# Mutating a nanobody against a Bacillaceae PIN domain protein

The target is a PIN domain-containing protein from Bacillaceae: MNKFLVDTNVLIRLLVKDDPIKFNTIVKLVEKVEKSELTLVVPTVVIAECCWLLKSFYKVDKPKITEYLLDIIESENVEVEEDDVIIALRMYSDKNVDFADALISSKSNSKLPVLTWDKKDFKKLECEYYIPEELL

The starting nanobody, numbered sequentially along its chain: EVQLQESGGGLVQAGGSLRLSCAASGSGFSISILGWYRQAPGKQREVVAVILSNGKAGYVDSVKGRFTISRDNAKNTVYLQMNSLKPEDTAVYYCNVRYRGQPGAQEWGKGTLVTVSS

None of these binders has been made or assayed, so every structure and binding effect is a prediction.

## The CDR3 edge and the CDR2 turn

Carrying G104M, the binder is predicted to attach to the target less firmly. Gly104 in CDR3 only grazes the target's Pro63, whereas methionine rests against it. Elsewhere, binder Val60 gains contact with target Met91, and binder Asp61 loses its packing on target Lys107. The added nonpolar contact apparently does not pay for itself, and the starting design remains the current lead.

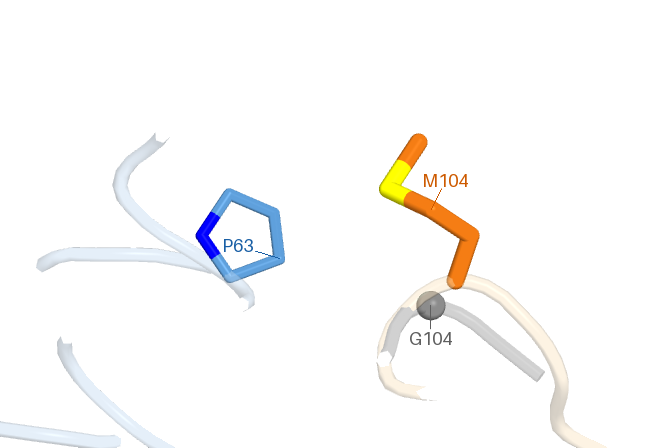
G104M beside target Pro63, with the old side chain in gray, the new one in orange and the target in blue. These views use one predicted model apiece and draw its polar contacts as dashes; the text counts only contacts that most of the models share.

If S53P is engineered into this binder, the target is expected to find it a much looser partner. Ser53 in CDR2 hydrogen-bonds to target Glu74 through both backbone and side chain. Proline, with neither an amide hydrogen nor a hydroxyl, merely leans on the glutamate, which may explain the cost in this version of the loop.

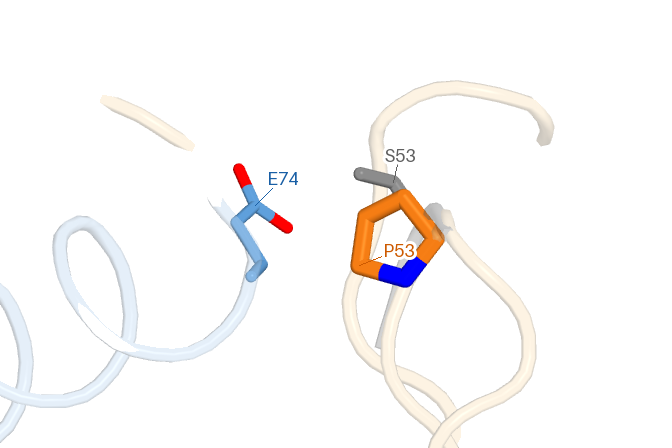
S53P beside target Glu74.

The modelled interaction between the target and the S53R/K56H variant suffers. Binder Arg53 keeps the backbone bond to target Glu74 but loses the side-chain one. Binder Lys56 reaches the target backbone at Ile73 and Val78, while the shorter histidine settles against target Ile86 instead. Either loss could be responsible, despite a new bond from binder Asn54 to the Ile73 backbone.

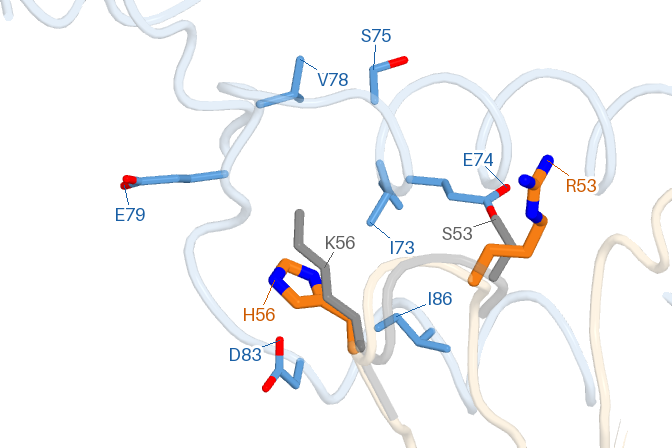
S53R and K56H with target Ile73, Glu74, Val78, Ile86 and their neighbours.

The complex formed with the binder bearing Y99F is predicted to be tighter than with the current lead. With or without its hydroxyl, this CDR3 ring only brushes target Glu67, so the contacts do not explain the gain. This candidate becomes the current lead.

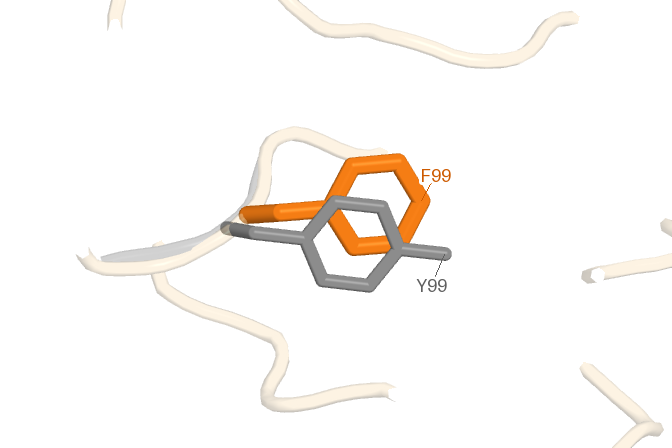
Y99F, with no target residue near enough to draw.

With G58A and G104T, the binder is expected to hold on less firmly. Ala58 in CDR2 presses on target Asp83, Ile86 and Ile87, and Thr104 on target Pro63, all of which the glycines hardly reach. Meanwhile binder Val47 and Arg98 stop packing against target Arg90. Filling these gaps may nudge the binder off its seat, though neither mutation can be blamed individually.

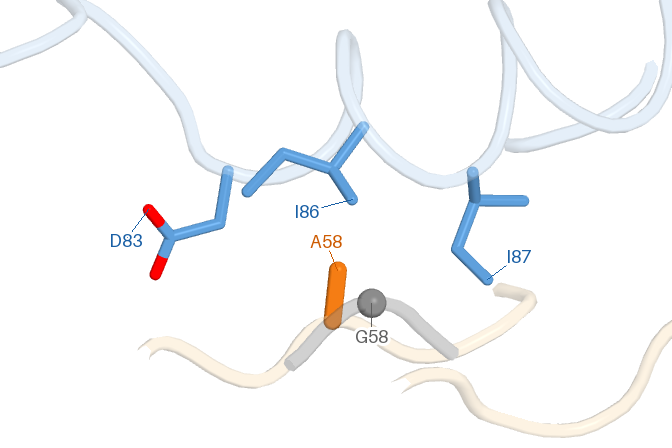
G58A with target Asp83, Ile86 and Ile87.

Introducing P103S and G104P gives the target a far looser partner in the prediction. Binder Pro103 lies against a target helix at Pro63, Lys64 and Glu67, and neither new residue finds a lasting contact. Binder Arg98 also loses its salt bridge to target Asp94 and, along with Val47, its packing on target Arg90. Moving the proline one place along seems to disturb more than the loop tip.

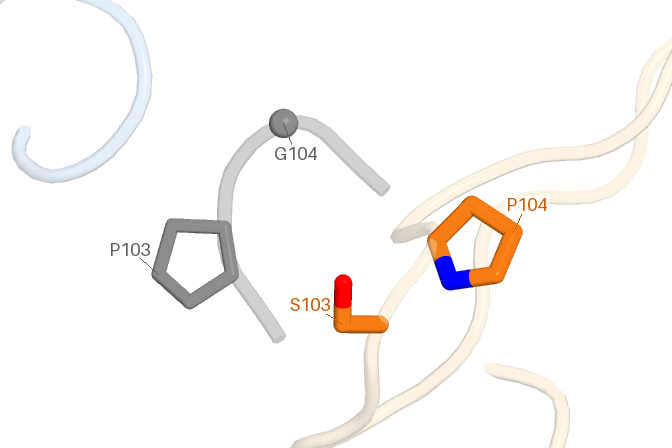
P103S and G104P, with the old binder laid onto the new pose and no target residue near enough to draw.

The computed interaction with the S53P/N54R variant benefits. Binder Pro53 again simply rests on target Glu74. Arg54 lies against that glutamate and makes a backbone hydrogen bond with it, and an unfavourable approach of binder Glu46 to target Glu126 disappears. Since S53P alone does badly, its effect probably depends on its neighbour, although Y99F is now present too. Both mutations join the current lead.

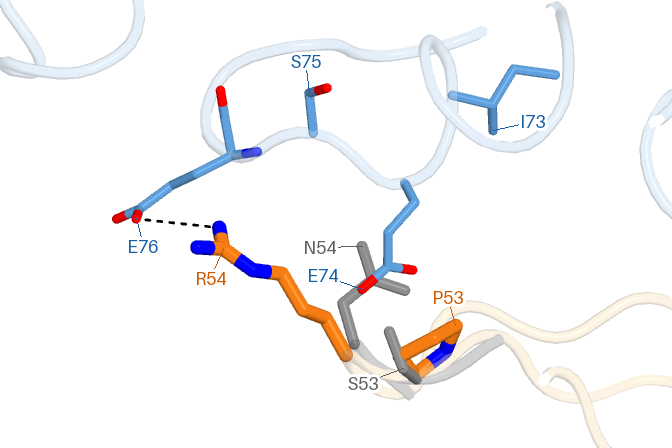
S53P and N54R with target Ile73, Glu74, Ser75 and Glu76.

## The central helical face and its rim

The complex with the binder bearing I33T and G58S is predicted to be far looser than with the current lead. Ile33 in CDR1 contacts target Leu70, and binder Gly58 sits near target Asp83, Ile86 and Ile87. The candidate cannot be placed reliably on the target, so its contacts are unknown. Crowding at position 58 would fit the earlier G58A candidate, but both involve a second mutation.

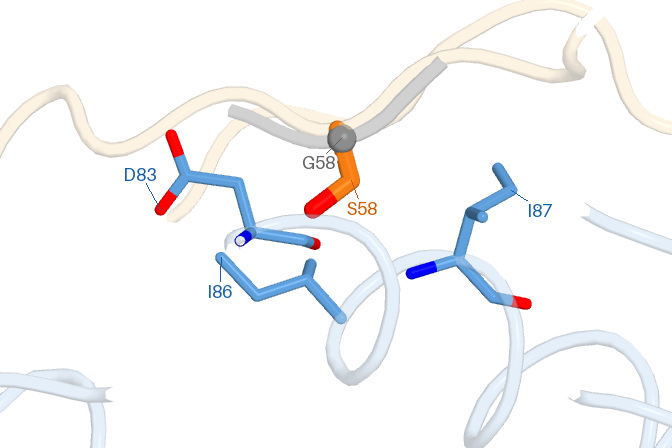
G58S laid onto the earlier design's pose, with target Asp83, Ile86 and Ile87.

Carrying L52Y, the binder is expected to attach far less firmly. Leu52 in CDR2 nestles among target Leu70, Glu74 and Ile86, a largely nonpolar spot. Tyrosine is plausibly too large or too polar for it, though no trustworthy pose emerges to confirm that.

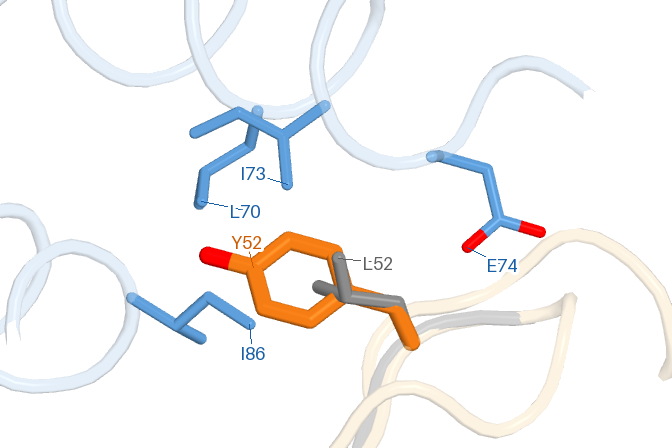
L52Y laid onto the earlier design's pose, with target Leu70, Ile73, Glu74 and Ile86.

If P103W is built in, the target is predicted to find the binder a much looser partner. Tryptophan touches target Lys64, Glu67 and Tyr68 but gives up the proline's contact with target Pro63. A larger surface seems a poor substitute for the compact ring, which may also hold CDR3 in shape.

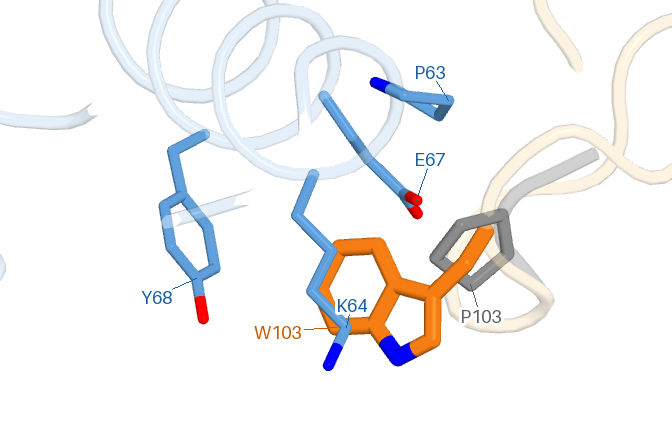
P103W with target Pro63, Lys64, Glu67 and Tyr68.

The modelled interaction between the target and the I33D variant improves. Binder position 33 trades nonpolar contact with target Leu70 for a salt bridge to target Arg90. That arginine lies close to the binder's own Arg98, so a carboxylate plausibly offsets their repulsion. The gain comes even though binder Tyr37 and Val47 lose packing on target Asp94 and Arg90, respectively. I33D is carried forward.

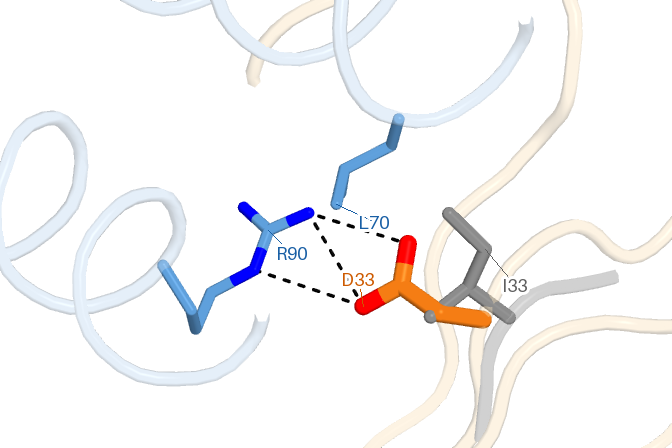
I33D with target Leu70 and Arg90.

With V50D and L52N, the predicted complex is far looser than with the current lead. Binder Val50 covers target Ile86, Ile87 and Arg90, next to the patch under binder Leu52. No dependable pose is found for the candidate, but burying polar groups against those isoleucines would probably cost hydration with little in return.

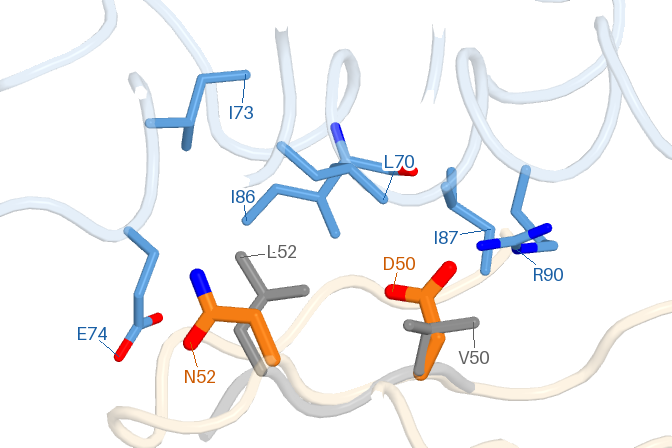
V50D and L52N laid onto the earlier design's pose, with target residues including Leu70, Ile86, Ile87 and Arg90.

## The loops facing target Glu74 and Pro63

Bearing P53Y and P103E, the binder is expected to attach less firmly. Binder Tyr53 regains a backbone bond to target Glu74, but Glu103 no longer holds the target's Pro63, Lys64 and Glu67, and binder Val50 slips off target Ile86. Losing Pro103 is the likelier cause given the earlier candidates, though this pair does not isolate it.

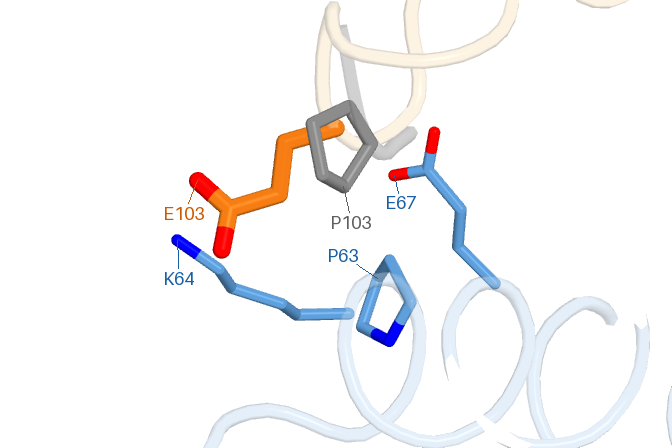
P103E with target Pro63, Lys64 and Glu67.

If R54Q is introduced, the target is predicted to find the binder an essentially unchanged partner. Binder Arg54 has a backbone bond to target Glu74 and lies along both it and Glu76, while glutamine only skims them. Arginine's charge and contacts therefore seem unlikely to explain the earlier S53P/N54R gain. The current lead keeps Arg54.

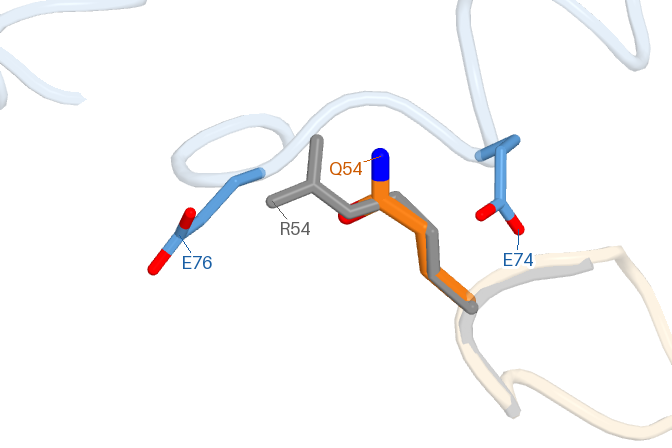
R54Q with target Glu74 and Glu76.

The computed interaction with the P53V/A57M variant is largely unaffected. Binder Val53 restores the backbone bond to target Glu74, and Met57, like the alanine, scarcely reaches target Asp83 and Ile86. Packing shifts elsewhere, including binder Lys56 easing off target Ile73, bring no net benefit, and neither mutation is kept.

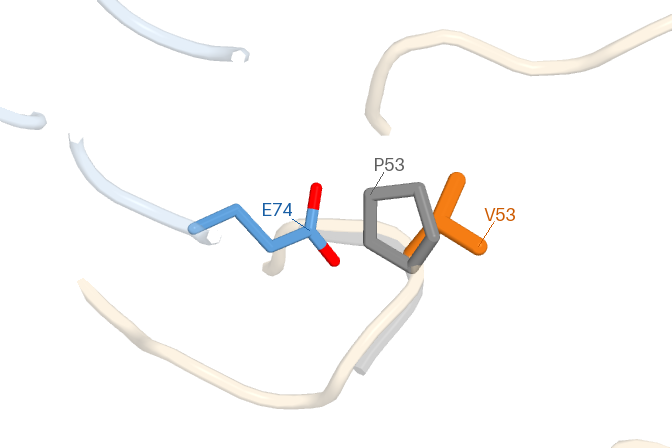
P53V, from the P53V/A57M candidate, beside target Glu74.

The complex with the binder bearing G104N is predicted to be about as tight as with the current lead. Like glycine, asparagine only brushes target Pro63, whereas methionine and threonine press on it in candidates that fare worse. Light contact may suit this spot, though the backgrounds differ. Gly104 stays.

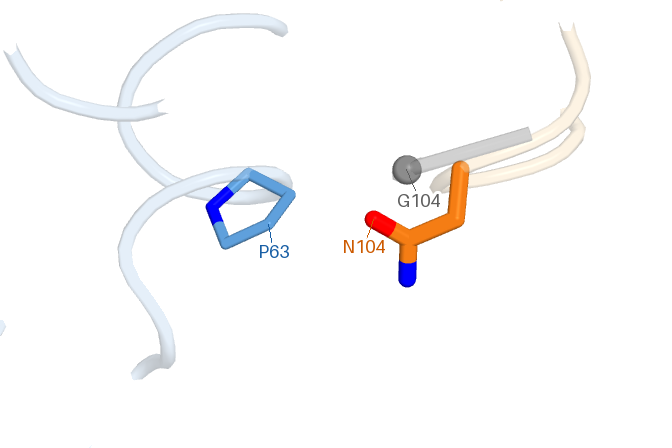
G104N beside target Pro63.

Carrying P53V alone, the binder is expected to attach about as firmly as before. Valine's backbone bonds to target Glu74, and binder Arg100 gains a salt bridge to the same residue. Extra bonds to this glutamate apparently add little in the present loop, and the current lead stands.

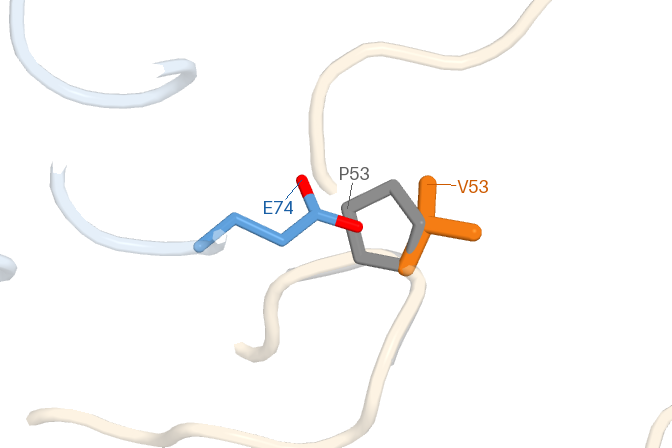
P53V beside target Glu74.

## The whole interface

The best design carries I33D, S53P, N54R and Y99F, and is predicted to bind far better than the start, through a confidently modelled interface: EVQLQESGGGLVQAGGSLRLSCAASGSGFSISDLGWYRQAPGKQREVVAVILPRGKAGYVDSVKGRFTISRDNAKNTVYLQMNSLKPEDTAVYYCNVRFRGQPGAQEWGKGTLVTVSS

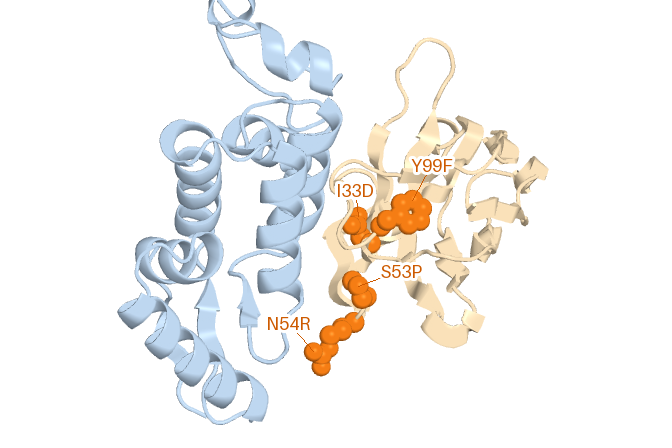
The final complex, with the target in pale blue, the binder in pale orange and the side chains changed by I33D, S53P, N54R and Y99F as orange spheres.

The predictions favor a centre of modest aliphatic side chains, with binder Val47, Val50 and Leu52 covering target Leu70, Ile86, Ile87 and Met91. Beside it, they favor an acid at binder position 33 to meet target Arg90.

Polar contacts surround this centre. Binder Lys64, Arg98 and Arg100 pair with target Asp84, Asp94 and Asp71, respectively, though no candidate tests those positions, and binder Lys56 bonds to the target backbone. In CDR3, the predictions favor phenylalanine over tyrosine at 99 and proline at 103, since every candidate lacking that proline fares worse. Binder positions 53 and 54 accept several side chains but are best judged together, because Pro53 does poorly next to Asn54.

The changes to avoid, on these predictions, are tyrosine at binder position 52, a polar pair at 50 and 52, and methionine at 104. Added bulk at 58 is also suspect, although it is only tried alongside other mutations.